The binder covered a face of β-strands and adjoining loops on the CRISPR-associated endoribonuclease Cas2 2 of Archaeoglobus fulgidus, where aromatic side chains lay among charged and polar ones.

Target sequence: MVVIVYVIVAYDVNVERVNRVKKFLRRYLNWVQNSLFEGELSSADLEEVKMGLREIINEDEDMVVIYRFRSADAFKREVMGIEKGLGGEEVI

Starting nanobody (VHH): QVQLQESGGGLVQAGGSLRLSCTTSGFTSDYIILSWFRQAPGEEREFVGAIAARGGITDYADSVKGRFTISRDNAKNTFYLQMNSLKTEDTAVYYCAAEVLKPRSSNSFIPETYWGQGTQVTVSS

A model of the two together, with the target as the first chain:
Amino acid sequence: MVVIVYVIVAYDVNVERVNRVKKFLRRYLNWVQNSLFEGELSSADLEEVKMGLREIINEDEDMVVIYRFRSADAFKREVMGIEKGLGGEEVI
Amino acid sequence: QVQLQESGGGLVQAGGSLRLSCTTSGFTSDYIILSWFRQAPGEEREFVGAIAARGGITDYADSVKGRFTISRDNAKNTFYLQMNSLKTEDTAVYYCAAEVLKPRSSNSFIPETYWGQGTQVTVSS
């Protein structure tokens, strides 16, 4: 049985890499606006998305945030790269 | 300025129901992840459930699945936590928290996190 998760992906990526991120994500997810994507993925496809993003972004400069619903551990918030724009010391 | 305020807490007997509200103001984006957390005395804050406001998709901790439901009103400024079949173990201070995805540019969205002050729920046997 294929496990399907719903994801929301938001990012702040340097201009020299941002078009590659957008083009890559359009293969898996629906573009909402700006640097925001969402949709349903298998767990395997989500891992492919993470692997592909890791090859494009600069983890010292860029941020990708992934919100997952219907995972085995319930809702999860994941950050690739550096955390930006925090509302204090606690993040959900 | 974004603000969150919980209300609706109180004392209720086991097996009863209670509905909490999280009133939101100052939001500049429809891209909001609204979560409920709870914290009992001497324990760490525990995830209860979350809703993606745009699509309405929800997720819940196993301990509350089937008993608690998150929803929002049509005016998009209040979220609810409906708590049914309450148990004494549900006694805690309940917090709403919001992750607001804000555009920084045409190529950037950045999350900002906001917390409410909490509302006490006490379930007596």

All structures and binding effects were predicted from computer-built interfaces, not measured. Numbering runs sequentially along each chain, and every mutation was in the binder, whose three recognition loops are CDR1, CDR2 and CDR3.

## Design 1: Positions 57 and 107

With Ile57 to Val and Asn107 to Ser, the starting nanobody probably remained the better predicted binder and stayed the running best. The shorter Val57 still met target Tyr6 and Phe69, and neither residue at 107 made lasting contact, so the contacts left the result unexplained.

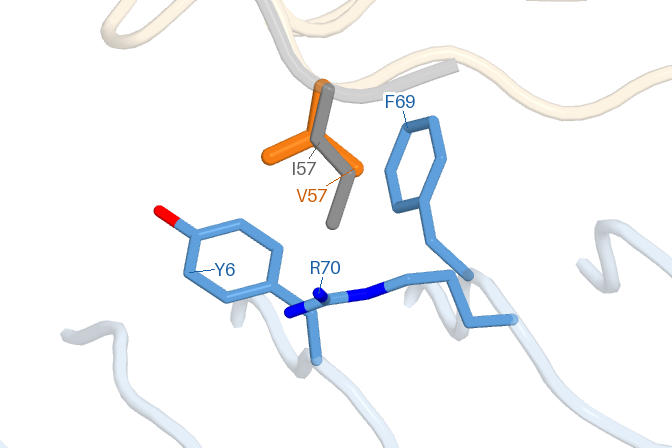
Ile57 to Val, with the old side chain gray, the new one orange, and target Tyr6, Phe69 and Arg70 blue. Only one of the repeated predictions is pictured each time, with dashes for its possible hydrogen bonds; the discussion ignores those that don't recur across predictions.

## Design 2: Positions 33, 59 and 110

By the model's reckoning, Ile33 to Leu, Asp59 to Trp and Ile110 to Asn gave a far weaker binder. It could not be placed reliably. Tryptophan might have disrupted the hydrogen bonds from Asp59 to the target backbone, but no single mutation could be blamed.

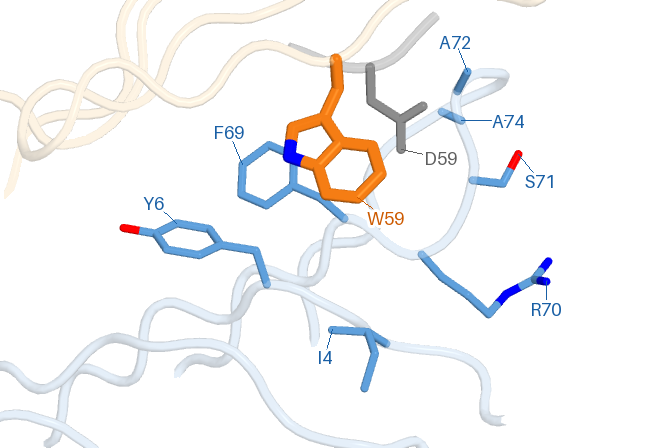
Asp59 to Trp, with target Phe69, Arg70 and Ala74.

## Design 3: Positions 99 and 102

Modeled here were Glu99 to Asp and Lys102 to Arg, which appeared to enhance binding. Asp99 kept the salt bridge to target Arg77 and added a hydrogen bond to Tyr67 and packing against Ile92. Position 102 stayed unengaged, suggesting, without proving, that the shorter acid fitted better. Both mutations were carried forward.

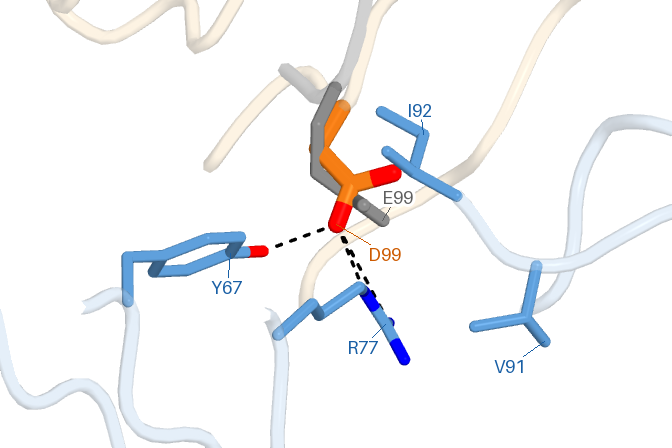
Glu99 to Asp, with target Tyr67, Arg77 and Ile92.

## Design 4: Positions 108 and 110

Against Ser108 to Arg and Ile110 to Val, the running best was predicted to bind better. Arg108 lost serine's hydrogen bond to target Asp12, while Val110 left target Asp12, Met63 and Lys84 for Leu86. A looser hold around that aspartate may have been responsible.

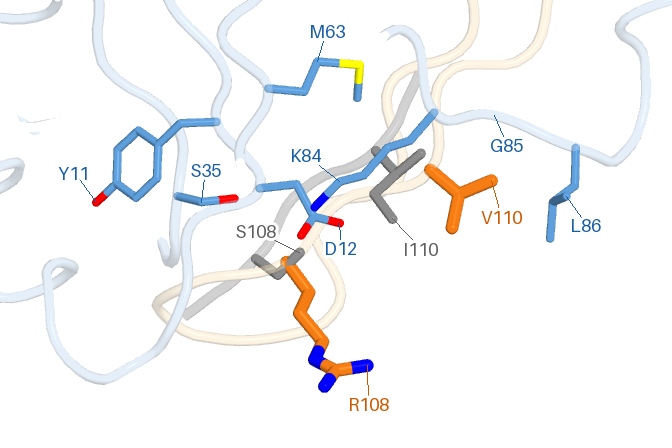
Ser108 to Arg and Ile110 to Val, with target Asp12, Met63 and Leu86.

## Design 5: Positions 31 and 109

The variant with Tyr31 to Ile and Phe109 to Tyr was computed to bind about as well as the running best, which was retained. Ile31 gave up target Gln33 and Leu36, and Tyr109 lost a backbone hydrogen bond to target Tyr11. New packing by binder Ile32 and Ile33 perhaps compensated.

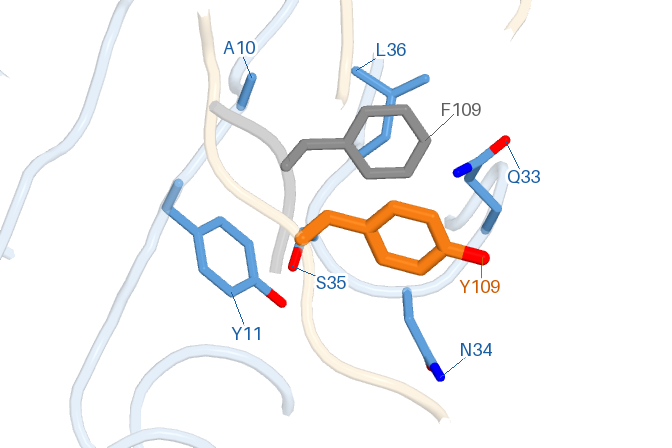
Phe109 to Tyr, with target Tyr11, Asn34 and Ser35.

## Design 6: Positions 55 and 109

When modeled, Gly55 to Lys and Phe109 to Tyr probably impaired binding. Lys55 gained a salt bridge to target Glu38 and Tyr109 a hydrogen bond to target Gln33. Losses elsewhere, including binder Pro111 against target Met63, may have outweighed these polar gains.

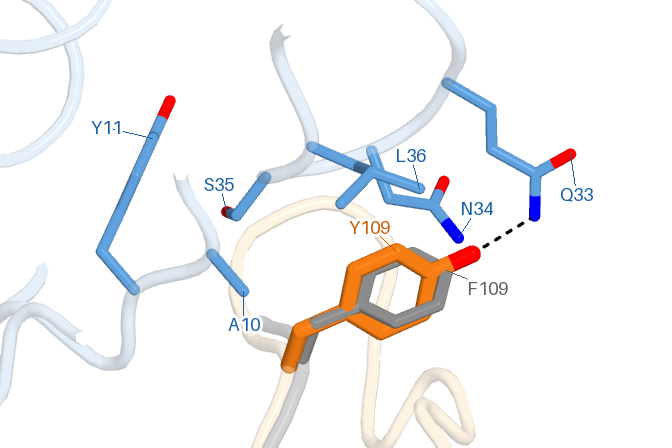
Phe109 to Tyr, with target Ala10, Gln33 and Leu36.

## Design 7: Positions 111 to 113

Pro111 to Thr, Glu112 to Ser and Thr113 to Asn left the running best ahead in predicted binding. The proline ring had rested on target Met63 and Val65, a nonpolar patch that threonine, being polar and less rigid, plausibly suited less. Asn113 also lost a backbone hydrogen bond to target Gly88.

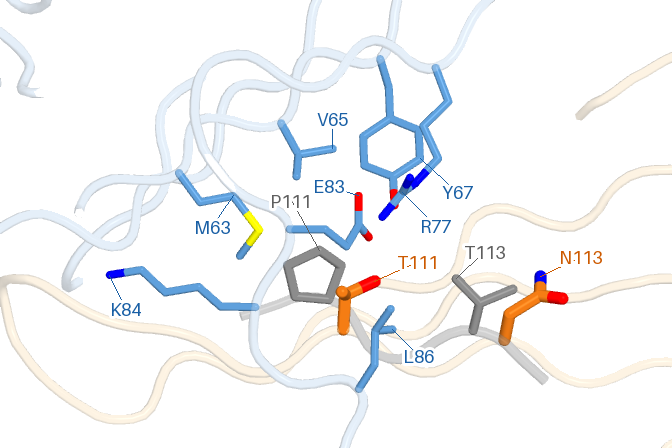
Pro111 to Thr and Thr113 to Asn, with target Met63, Val65 and Arg77.

## Design 8: Positions 108 and 109

The model rated the variant with Ser108 to Arg and Phe109 to Tyr a weaker binder. Arg108 formed a salt bridge with target Asp12, but Tyr109 lost the packing along target Gln33 to Leu36. The charge pair apparently could not offset the losses.

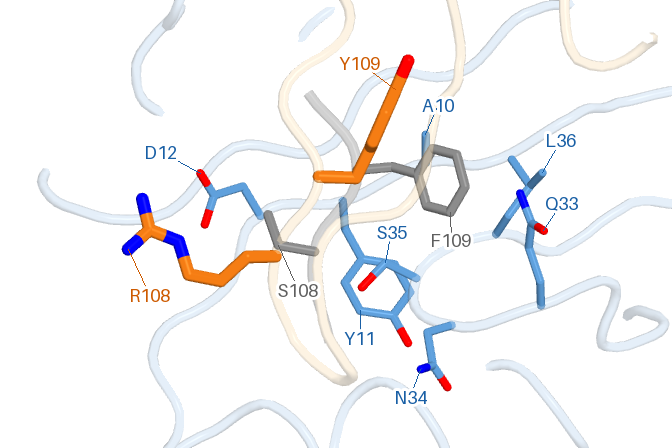
Ser108 to Arg and Phe109 to Tyr, with target Asp12, Gln33 and Leu36.

## Design 9: Positions 54 and 105

Arg54 to Lys and Ser105 to Leu were modeled together and appeared to impair binding severely. Lysine kept the charge but neither the salt bridge to target Glu38 nor the packing on Val32, perhaps lacking arginine's reach and flat guanidinium group. Leu105 also lost a backbone hydrogen bond to target Asn34.

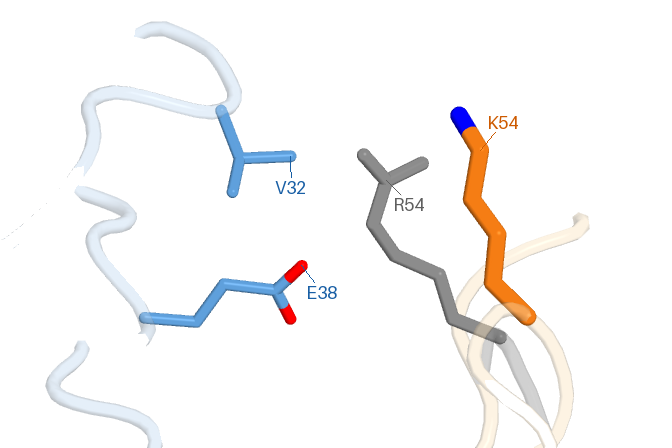
Arg54 to Lys, with target Val32 and Glu38.

## Design 10: Positions 54, 109 and 112

After Arg54 to His, Phe109 to His and Glu112 to Tyr, the running best remained the stronger predicted binder. Short and mostly neutral, His54 retained target Val32 but no salt bridge to Glu38. The nanobody shifted, and although Tyr112 reached target Leu86, His109 only grazed the surface.

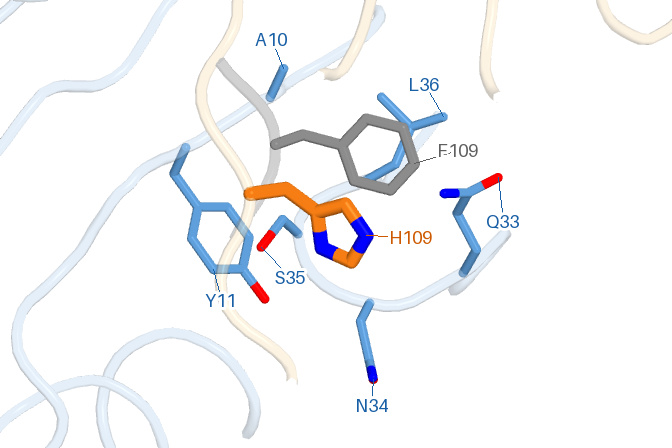
Phe109 to His, with target Tyr11, Asn34 and Ser35.

## Design 11: Positions 33 and 107

By the model's estimate, Ile33 to Lys and Asn107 to Tyr made a far weaker binder. No dependable arrangement emerged. Ile33 had lain against target Tyr67 and Phe75, where burying a charge would presumably be costly, though the bulky Tyr107 could also have contributed.

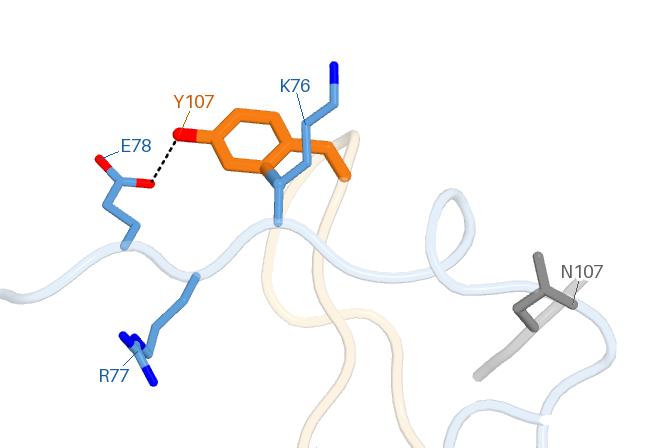
Asn107 to Tyr, with the old binder laid onto the new pose, and target Lys76, Arg77 and Glu78.

## Design 12: Positions 33, 98 and 109

Modeling Ile33 to Leu, Ala98 to Ser and Phe109 to Ser left binding about unchanged, and the running best stood. Ser98 made no lasting contact and Ser109 surrendered the ring's packing. As the nanobody shifted, Leu33 added target Phe69 and binder Ile32 met target Ile8 and Tyr67, possibly restoring the balance.

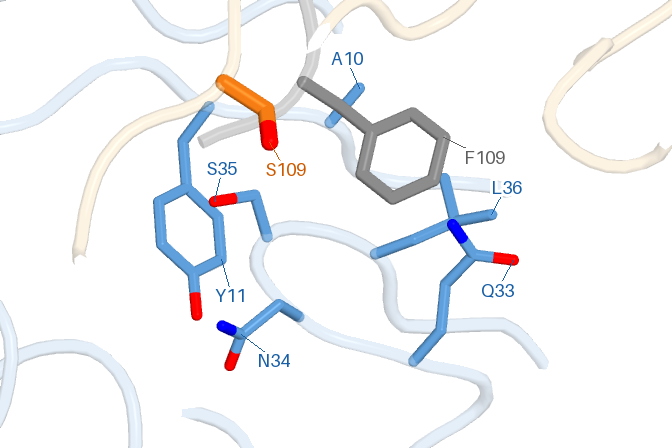
Phe109 to Ser, with target Gln33, Asn34 and Leu36.

## Design 13: Positions 105 and 107

Set against Ser105 to Gly and Asn107 to Gly, the running best probably kept its predicted advantage. Gly107 still bonded to target Ser35 through its backbone, but Gly105 released target Asn34. The glycines may have made CDR3 too flexible.

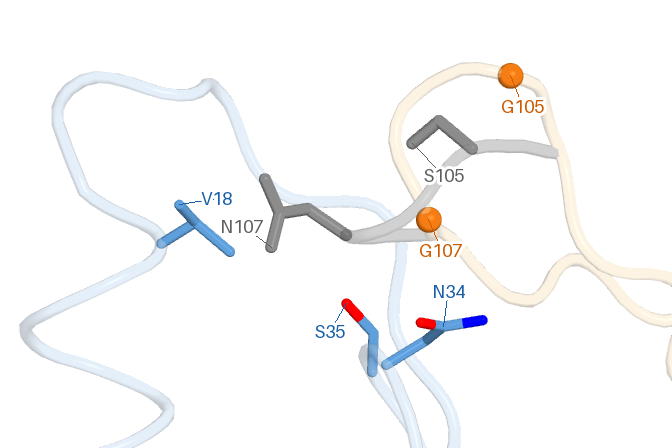
Ser105 to Gly and Asn107 to Gly, with target Asn34 and Ser35.

## Design 14: Positions 58, 59 and 105

The variant with Thr58 to Asp, Asp59 to Phe and Ser105 to Thr was computed to bind far more weakly. Phenylalanine could not replace aspartate's hydrogen bonds to the backbone of target Arg70 and Phe75, a likely cost. The nanobody moved, with neither Asp58 nor Thr105 engaged.

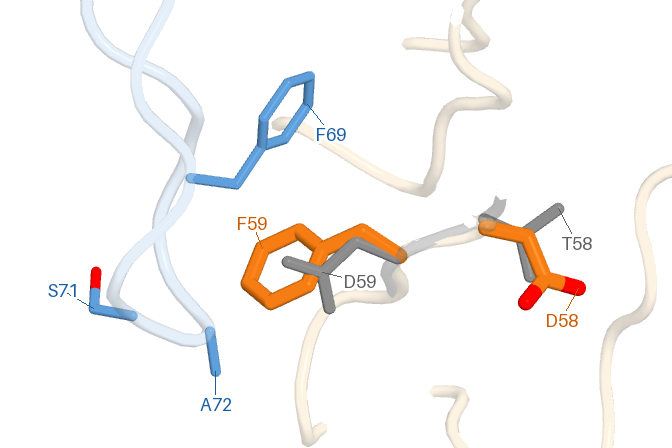
Asp59 to Phe and Thr58 to Asp, with the old binder laid onto the new pose, and target Phe69, Ser71 and Ala72.

## Design 15: Positions 107, 109 and 112

Modeled next were Asn107 to Ser, Phe109 to Tyr and Glu112 to Leu, which appeared to strengthen binding. Ser107 moved its backbone hydrogen bond from target Ser35 to Asn34, Tyr109 lay against both, and Leu112 added target Leu86. The nanobody shifted, releasing its Tyr31 and bringing its Ile32 onto target Tyr67. Added nonpolar packing may have helped, and all three mutations were carried forward.

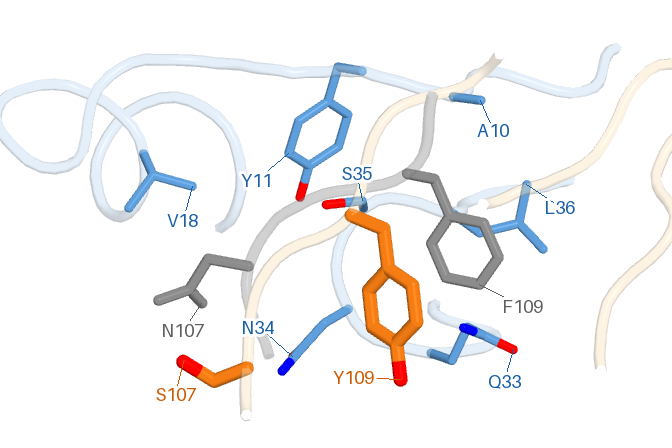
Phe109 to Tyr and Asn107 to Ser, with target Asn34 and Ser35.

## Design 16: Positions 102 and 110

With Arg102 to Glu and Ile110 to Ala, the running best stayed the better predicted binder. Position 102 remained free, while Ala110 kept target Asp12 but lost Met63 and Lys84. A methyl group was perhaps too small, although the charge reversal could also have mattered.

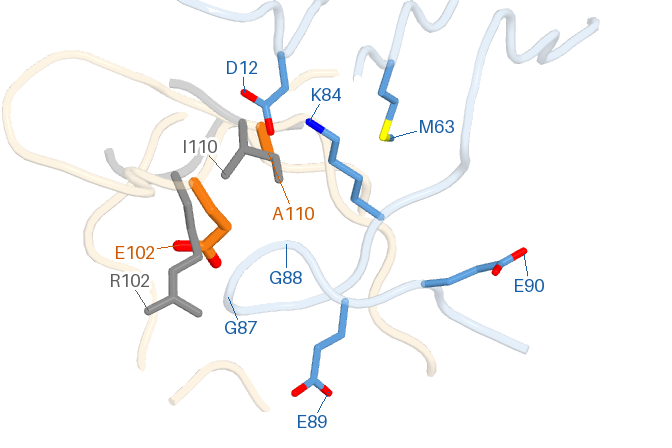
Ile110 to Ala and Arg102 to Glu, with target Asp12, Met63, Lys84 and Glu90.

## Design 17: Positions 99 and 110

By the model's reckoning, Asp99 to Glu and Ile110 to Val produced a weaker binder. Glu99 preserved the bonds to target Tyr67 and Arg77, whereas Val110 lost target Met63. These modest differences did not establish a cause.

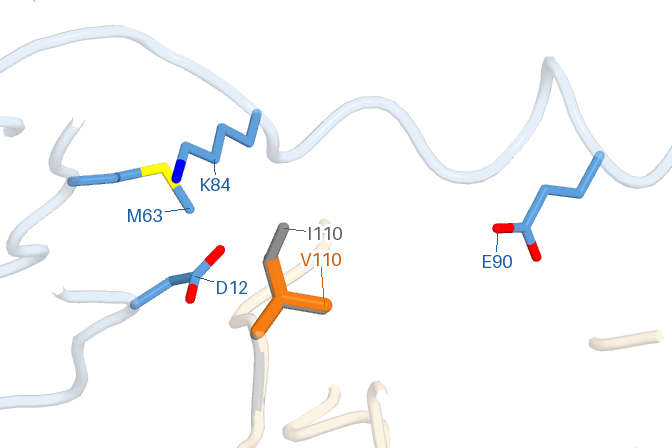
Ile110 to Val, with target Asp12, Met63 and Lys84.

## Design 18: Positions 33 and 110

When Ile33 to Val and Ile110 to Val were modeled, binding appeared to improve. Val33 retained target Tyr67, Phe69 and Phe75, and binder Ala50 gained target Phe69, while Val110 kept only target Asp12. The smaller Val33 may have let the aromatic patch settle closer, though its effect was not isolated. Both mutations were carried forward.

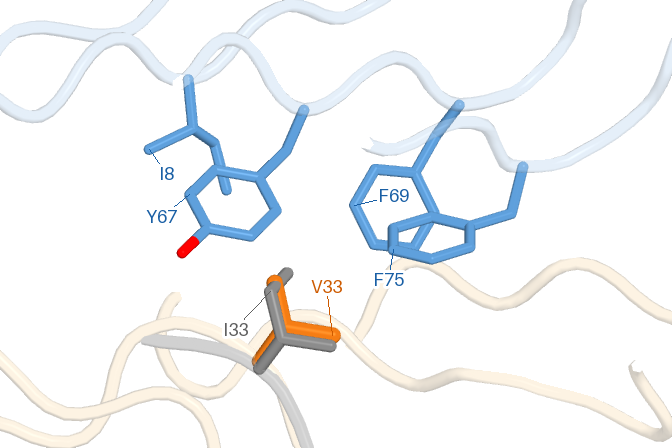
Ile33 to Val, with target Tyr67, Phe69 and Phe75.

## Design 19: Positions 57, 99 and 110

Ile57 to Val, Asp99 to Ile and Val110 to Ala left the running best far ahead in predicted binding. Val57 kept its partners, but Ala110 lost target Asp12. Ile99 still touched target Tyr67 yet could neither hydrogen-bond to it nor pair with Arg77, plausibly the larger loss.

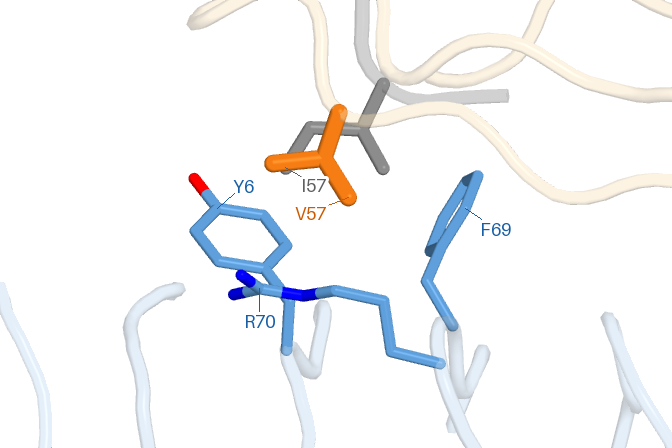
Ile57 to Val, with target Tyr6, Phe69 and Arg70.

## What the target wanted

Design 18 was the best overall and was predicted to bind far better than the start. It carried Ile33 to Val, Glu99 to Asp, Lys102 to Arg, Asn107 to Ser, Phe109 to Tyr, Ile110 to Val and Glu112 to Leu.

Final sequence: QVQLQESGGGLVQAGGSLRLSCTTSGFTSDYIVLSWFRQAPGEEREFVGAIAARGGITDYADSVKGRFTISRDNAKNTFYLQMNSLKTEDTAVYYCAADVLRPRSSSSYVPLTYWGQGTQVTVSS

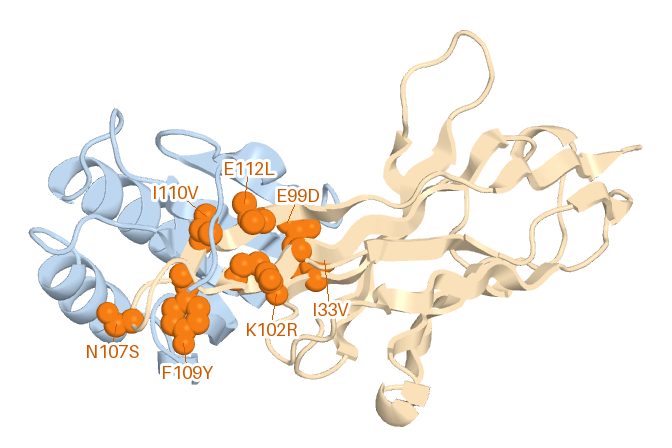
The final complex, with the target pale blue, the binder pale orange and side chains that differ from the start as orange spheres.

Because mutations came in groups, individual preferences remained inferences. The predictions favored aliphatic side chains at binder positions 32, 33 and 57 over the target's aromatic patch of Tyr6, Tyr67, Phe69 and Phe75. Around it they favored three polar anchors: Arg54 for target Glu38, Asp59 for the target backbone, and Asp99 for target Tyr67 and Arg77.

Along CDR3, they favored valine or isoleucine at 110, depending on accompanying mutations, Pro111 against target Met63 and Val65, and Leu112 beside target Leu86. Position 109 was more tolerant. They disfavored designs with a charge at 33, lysine or histidine at 54, an aromatic ring at 59, a nonpolar residue at 99, arginine at 108 or alanine at 110.